# A minibinder for a dinitrogenase iron-molybdenum cofactor biosynthesis domain

The starting design is an 89-residue minibinder that rests its first and fourth helices on a dinitrogenase iron-molybdenum cofactor biosynthesis domain-containing protein from a Desulfobulbaceae bacterium. All structures and binding effects here are computed, not measured.

Target: MKKNAPYRSPPTGGKTMTTTAIALFGTRVSPRFDCAQDFMVITTADNAVTEQHTETIREPMPVLKVRRLAALKVNTLICGGIDESSREYLRSHGITVIANKKGQATDAVTSYLSSPAPA

Starting design: SFPEEVEKHLSGYVSLLKNPKSDFGLLKKIYSFDERIEIAEKTSEVSDKLIEIRDLFKKGLSPENQKKIMNLVEDIMDIMIKIKKEANQ

Structure prediction before any mutation:
């Protein structure tokens, strides 16, 4: 007699993994996106951090910097000040921008992961 | 280095203080008198904080002074964000 209640994979279309980048100045959120070269890249599953590393992106032109973030499969960017051209490049790649943040980068991540899901 | 990175982050703000009309594209938009006064007050605030940063560089870059400088850089960012919000409303 074989009884089986196999767990089936989630239905198609569910999102269980997201990747967030934080523009850095040392250990802080970079006050300007355009000046940032180091990015903390965090992958989460259901708001639990599963992977974190620092990427160095030395491209000075905003369009190229955004393409590098898109190649890293970033869904959300956390930064300080950001120019409108960079916002538009990020939006065109499907990257959500959470701007005007400051202070320790880890605090910004904790605050973001604790927030209710935005609409 | 820390001084070079701070200067890079502040470069546009220093230019604004030297040539506010030419570098302050936000002022090319037509603003009410009250809006123009508030922008001028915020610009003066930025100038004061830039001077404070310069003075802290002269005192040396102890960890405490570096923290003070970063707090001031972040304060300037907050002021510039407020100016940008007023320009876009």
């Amino acid at each position: 007699m074989k009884k089986n209640a196999p767990y089936r994979s989630p239905p198609t279309g569910g999102k269980t993994m997201t990747t967030t980048a934080i523009a850095l100045f040392g250990t802080r959120v970079s006050p300007r996106f355009d000046c940032a070269q180091d990015f903390m890249v965090i992958t989460t599953a259901d708001n639990a951090v599963t992977e974190q590393h620092t990427e160095t992106i030395r491209e000075p032109m905003p369009v190229l910097k955004v393409r590098r973030l898109a190649a890293l499969k970033v869904n959300t960017l956390i930064c300080g000040g950001i120019d409108e051209s960079s916002r538009e490049y990020l939006r065109s790649h499907g990257i959500t921008v959470i701007a005007n943040k400051k202070g320790q980068a880890t605090d910004a991540v904790t605050s973001y992961l604790s927030s209710p899901a935005p609409a | 280095s820390f001084p070079e990175e701070v200067e890079k982050h502040l470069s546009g703000y220093v230019s604004l203080l030297k040539n506010p009309k030419s570098d302050f594209g936000l002022l090319k938009k037509i603003y009410s008198f009250d809006e123009r006064i508030e922008i001028a007050e915020k610009t003066s605030e930025v100038s004061d904080k830039l001077i404070e940063i310069r003075d802290l560089f002269k005192k040396g870059l102890s960890p405490e002074n570096q923290k003070k400088i970063m707090n001031l850089v972040e304060d300037i960012m907050d002021i510039m964000i407020k100016i940008k919000k007023e320009a876009n409303q």

The site consists mostly of loops. Binder helix 1 lies against target Phe25, Pro31, Arg32 and Cys35, while helix 4 runs past target Arg28, Pro31 and Lys102. Each variant carries substitutions in the template, the best binder so far, and is compared with it.

## 1. His9→Tyr and Glu74→Lys

This pair is predicted to bind much more weakly, and no reliable pose emerges. His9 hydrogen-bonds to target Ser30 and Arg32, and Glu74 forms a salt bridge with target Arg28. Tyrosine may crowd the site, and lysine may repel the arginine.

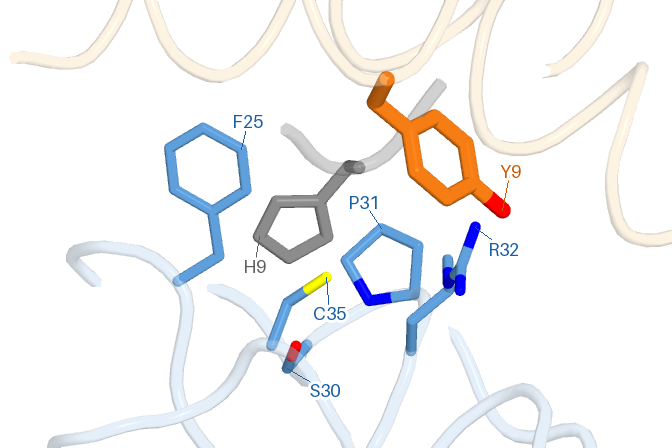
His9→Tyr overlaid on the template pose near target Ser30, Pro31 and Arg32, with the old side chain gray, the new one orange and target residues blue. Each close-up shows one of several predicted models, with close polar atoms joined by dashes; the description keeps to bonds found in a majority of the models.

## 2. Lys8→Arg and Asn71→His

The calculation disfavors this variant and cannot place it with confidence. In the template, Lys8 rests on target Cys35 and Asn71 only grazes target Arg28. These modest contacts do not explain the loss.

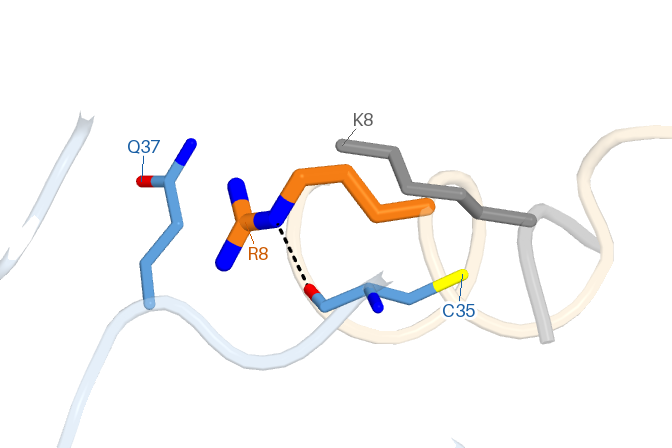
Lys8→Arg beside target Cys35 and Gln37.

## 3. Lys67→Trp and Asn71→Asp

The variant is predicted to bind worse. Both original residues merely brush target Arg28, whereas Trp67 lies against it with a backbone hydrogen bond and Asp71 forms a salt bridge to it. The added contacts leave the outcome unexplained.

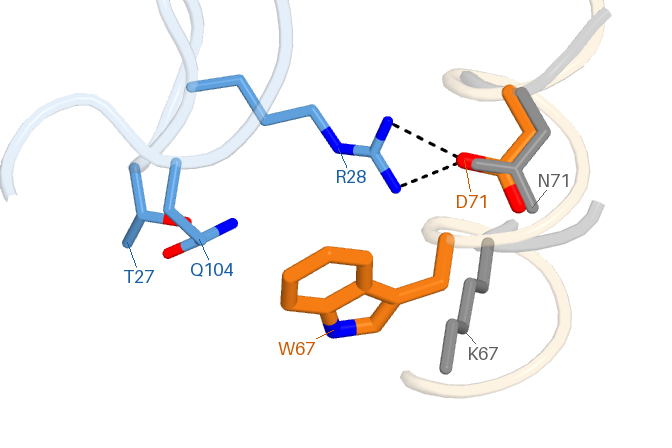
Lys67→Trp and Asn71→Asp with target Thr27, Arg28 and Gln104.

## 4. Met70→Gln

By the model, this variant is far less likely to bind, and its pose is uncertain. Met70 nestles against target Phe25 and Arg28. Glutamine is similar in length, but its polar amide probably makes a poor cover for the aromatic ring.

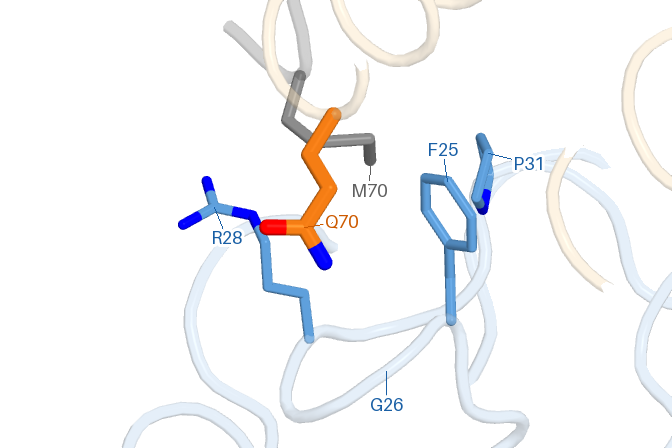
Met70→Gln near target Phe25, Arg28 and Pro31.

## 5. Asp78→Leu and Lys84→Ile

Together these are predicted to be strongly deleterious, leaving no dependable pose. Asp78 forms a salt bridge with target Lys102, and Lys84 hydrogen-bonds to the backbone of target Ile82. Neither hydrocarbon side chain can supply such interactions.

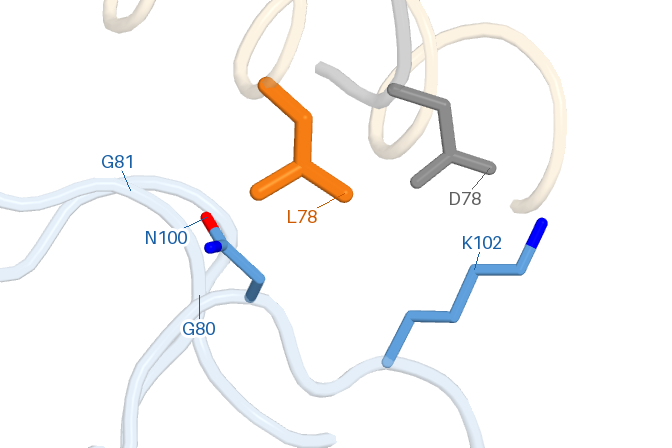
Asp78→Leu near target Asn100 and Lys102.

## 6. Asp78→Gln

Predicted binding is much weaker, with no well-defined pose. Glutamine is polar but uncharged, so it cannot keep the salt bridge to target Lys102. The negative charge appears to matter, and its loss could also account for variant 5.

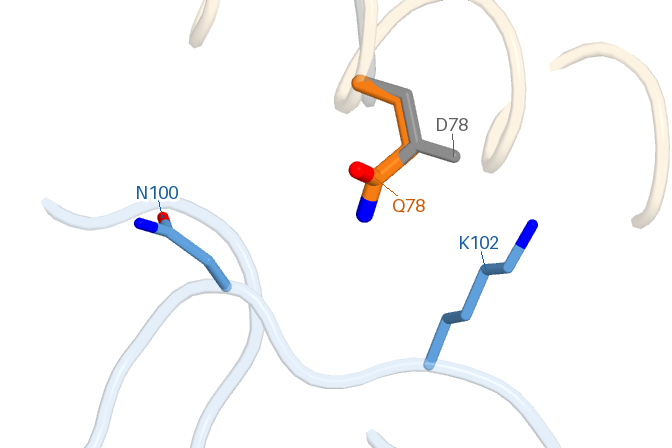
Asp78→Gln beside target Asn100 and Lys102.

## 7. Met77→Lys

The calculation strongly disfavors lysine here and finds no convincing pose. Met77 fits against target Pro31, Gly80 and Lys102. The substitution probably forces a positive charge into a nonpolar contact, next to a target lysine.

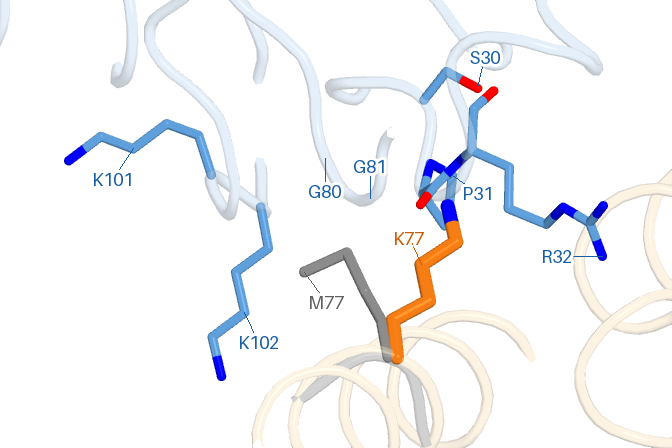
Met77→Lys overlaid on the template pose among target Pro31, Gly80 and Lys102.

## 8. Lys8→Ile and Met70→Leu

This variant is predicted to bind far worse, and its placement is unreliable. Lys8 touches target Cys35, while Met70 covers target Phe25 and Arg28. Branched leucine may fit less well than flexible methionine, but Ile8 could equally be responsible.

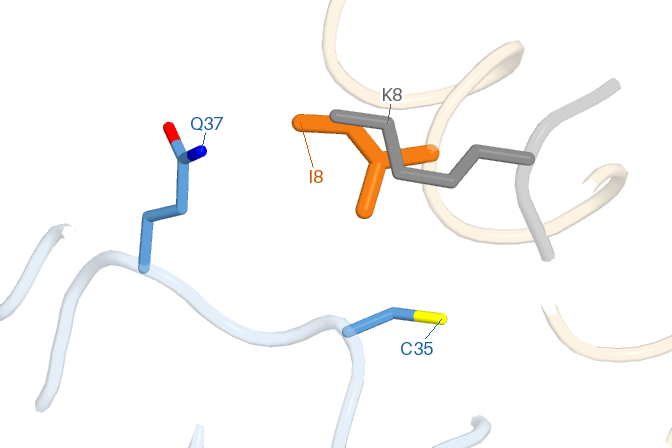
Lys8→Ile next to target Cys35 and Gln37.

## 9. Lys67→Glu and Asn71→Glu

The pair is predicted to bind more tightly and becomes the template. Glu67 forms a salt bridge with target Arg28, which Lys67 only skimmed, while position 71 stays peripheral. A more negative surface plausibly suits the arginine, although the two effects are not separated.

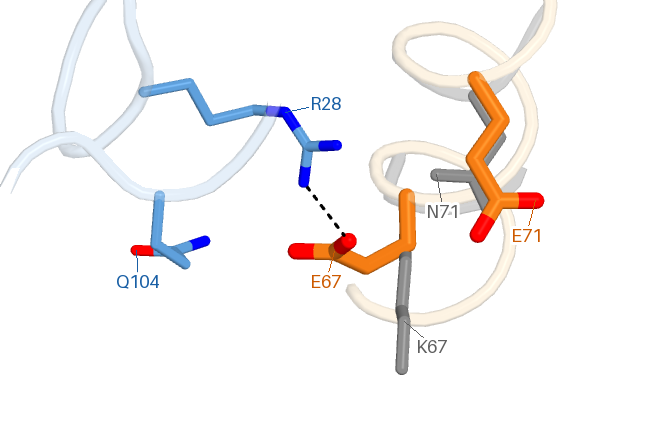
Lys67→Glu and Asn71→Glu with target Arg28 and Gln104.

## 10. His9→Arg and Glu67→Arg

The model finds this variant much less likely to bind and settles on no clear pose. Arg67 puts a like charge in place of the salt bridge to target Arg28. Arg9 brings a long, positive side chain to where histidine meets target Arg32, so either could repel.

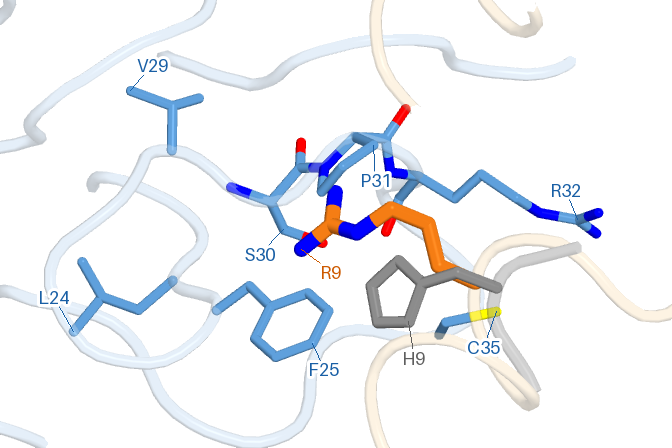
His9→Arg overlaid on the template pose near target Phe25, Pro31 and Arg32.

## 11. Phe2→Met and Glu5→Asp

These substitutions are predicted to be highly deleterious. Both original residues lean on target Phe25; Asp5 still does, but Met2 makes no lasting contact. Binder Met70 also leaves target Pro31. Losing the aromatic contact may contribute, despite gains elsewhere such as binder Val73 reaching target Phe25.

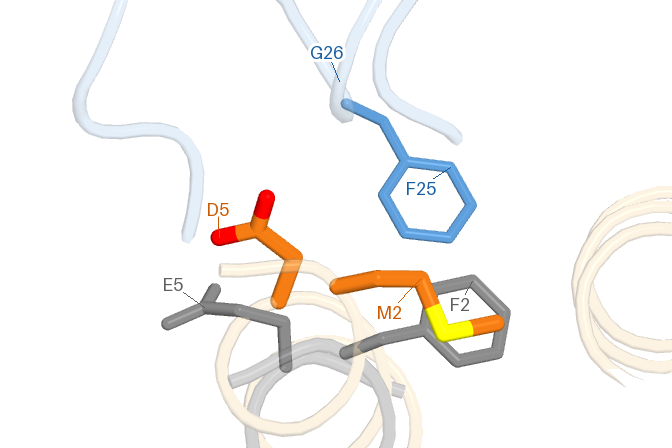
Phe2→Met and Glu5→Asp beside target Phe25 and Gly26.

## 12. Glu74→Gln

Glutamine is predicted to bind more weakly. It stays against target Lys102 but loses the salt bridge to target Arg28 and the hydrogen bond to the backbone of target Gly103. Since the shape hardly changes, charge is the likely cause.

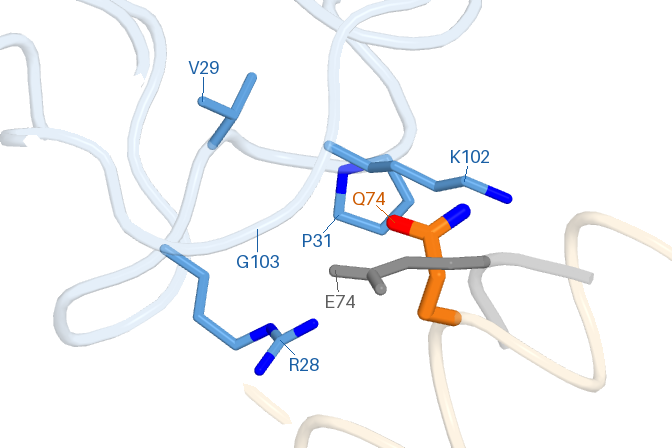
Glu74→Gln with target Arg28, Lys102 and Gly103.

## 13. His9→Ser and Asp78→Glu

This combination is disfavored by the calculation. Glu78 keeps the salt bridge to target Lys102, but Ser9 scarcely reaches target Phe25, Pro31, Arg32 and Cys35, which histidine contacts closely. Serine may be too small, though it is not tested alone.

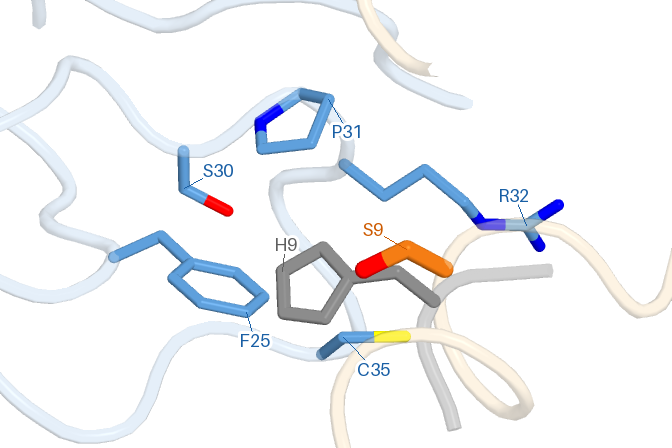
His9→Ser among target Phe25, Pro31, Arg32 and Cys35.

## 14. His9→Asn and Met77→Phe

The model predicts much worse binding. Asn9 retains only target Pro31 from histidine's partners. Phe77 keeps target Pro31 and Gly81 and adds Arg32, but gives up Gly80, Asn100 and Lys102. Binder Phe2, Met70 and Ile81 also lose contacts, suggesting a shifted fit.

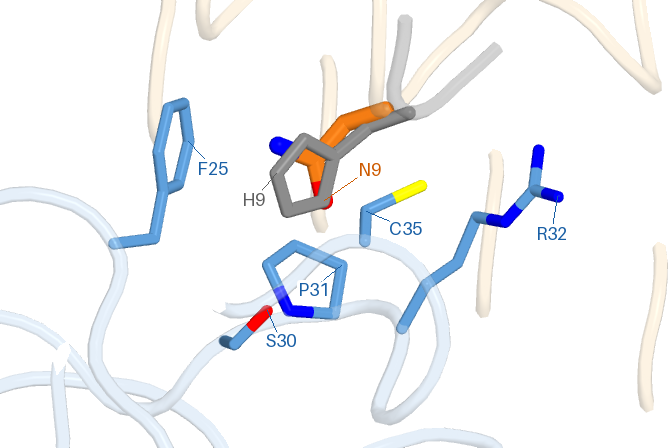
His9→Asn near target Phe25, Pro31 and Arg32.

## 15. His9→Asn

Alone, this substitution is predicted to be beneficial, and it joins the template. Asn9 sits against target Phe25, Pro31 and Cys35, without histidine's hydrogen bond to target Ser30. A compact amide may simply fit better. The comparison implicates Phe77 in variant 14, at least alongside Asn9.

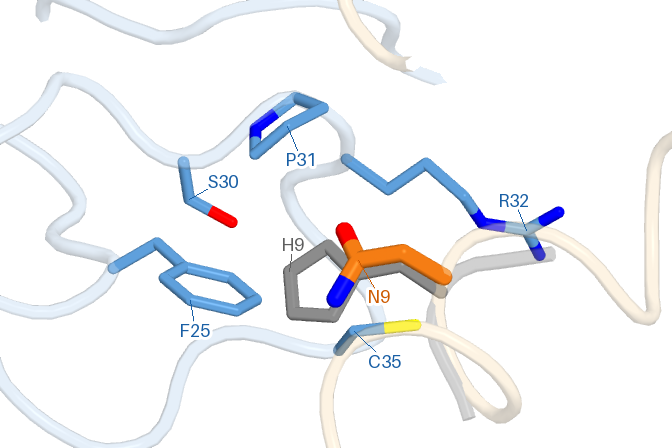
His9→Asn with target Phe25, Ser30, Pro31 and Cys35.

## 16. Glu5→Arg and Thr43→His

The calculation favors this pair, which is carried forward. Arg5 lies on target Phe25 as glutamate did, and loop position 43 has no persistent target contact before or after. Binder Asp23 now hydrogen-bonds to the backbone of target Glu84 and meets target Asp83, despite their like charges. Arginine can pair well with aromatic rings, but neither substitution can be credited alone.

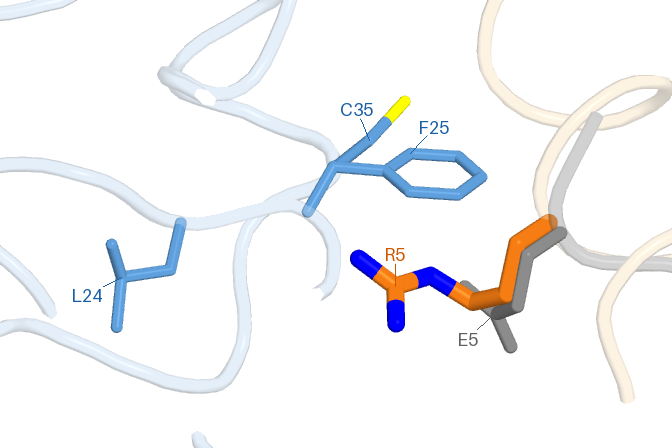
Glu5→Arg beside target Leu24, Phe25 and Cys35.

## 17. Leu26→Glu

The variant is less likely to bind, by the model. Leu26, in a binder loop, rests on target Asp34 and makes a backbone hydrogen bond to it. Glu26 loses both interactions, and binder Asp23 lets go of target Asp83 and Glu84. Repulsion from target Asp34 may displace the loop.

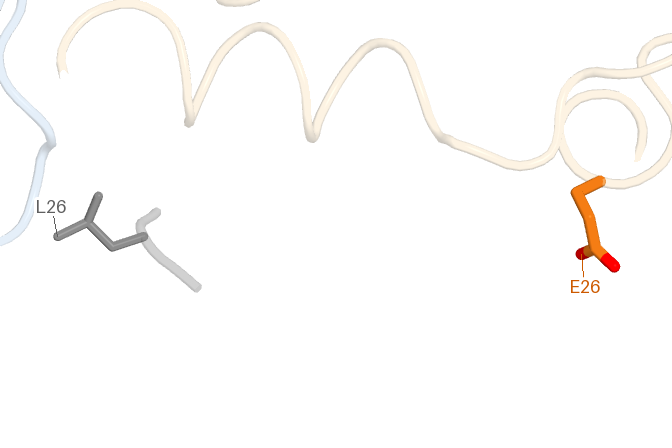
Leu26→Glu with the old binder overlaid on the new pose and no target residue close enough to draw.

## 18. Gly25→Ala and Leu26→Glu

Weaker binding is predicted for this pair. Binder Gly25 lightly touches target Arg32 and Asp34, but neither Ala25 nor Glu26 holds a contact. Binder Tyr13 also leaves target Arg32. Glu26 is already disfavored alone, and alanine does not rescue it.

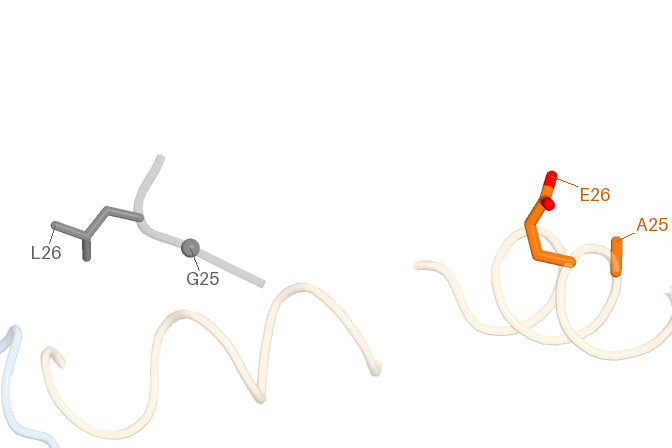
Gly25→Ala and Leu26→Glu with the old binder overlaid on the new pose and no target residue within drawing range.

## The final design

The best design is variant 16, carrying Glu5→Arg, His9→Asn, Thr43→His, Lys67→Glu and Asn71→Glu. It is predicted to bind far better than the starting design, with a confidently modelled interface in which Asn9 also hydrogen-bonds with target Arg32.

Final design: SFPERVEKNLSGYVSLLKNPKSDFGLLKKIYSFDERIEIAEKHSEVSDKLIEIRDLFKKGLSPENQEKIMELVEDIMDIMIKIKKEANQ

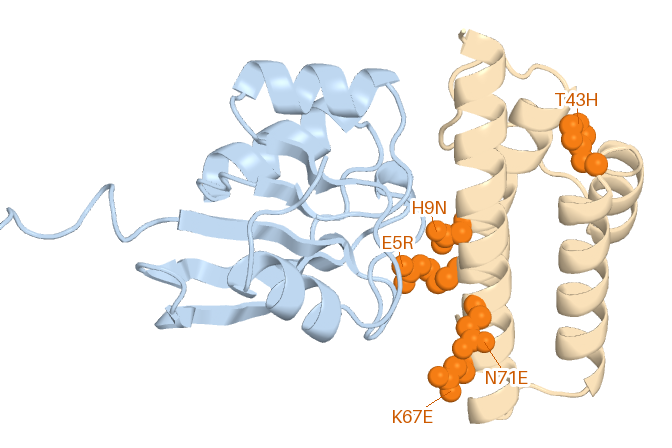
The final complex, with the target pale blue, the binder pale orange and side chains that differ from the start as orange spheres.

## What the target wants from a binder

The predictions favor nonpolar cover for target Phe25 and Pro31, supplied by binder Phe2, Val6, Met70, Val73 and Met77. Methionine is preferred to glutamine at binder position 70, and to lysine or, apparently, phenylalanine at 77.

Around this core, they favor acidic side chains: binder Glu67 and Glu74 facing target Arg28, and binder Asp78 facing target Lys102. Neutral amides at 74 and 78 are disfavored, as is every variant that turns one of these acids into a base.

On helix 1, the calculations prefer a compact asparagine at position 9 and accommodate arginine at 5. Tyrosine, arginine and serine at 9 appear only in disfavored pairs, so the evidence against them is less direct. In the binder loop, the predictions favor keeping Leu26 against target Asp34 and avoiding a negative charge at that position.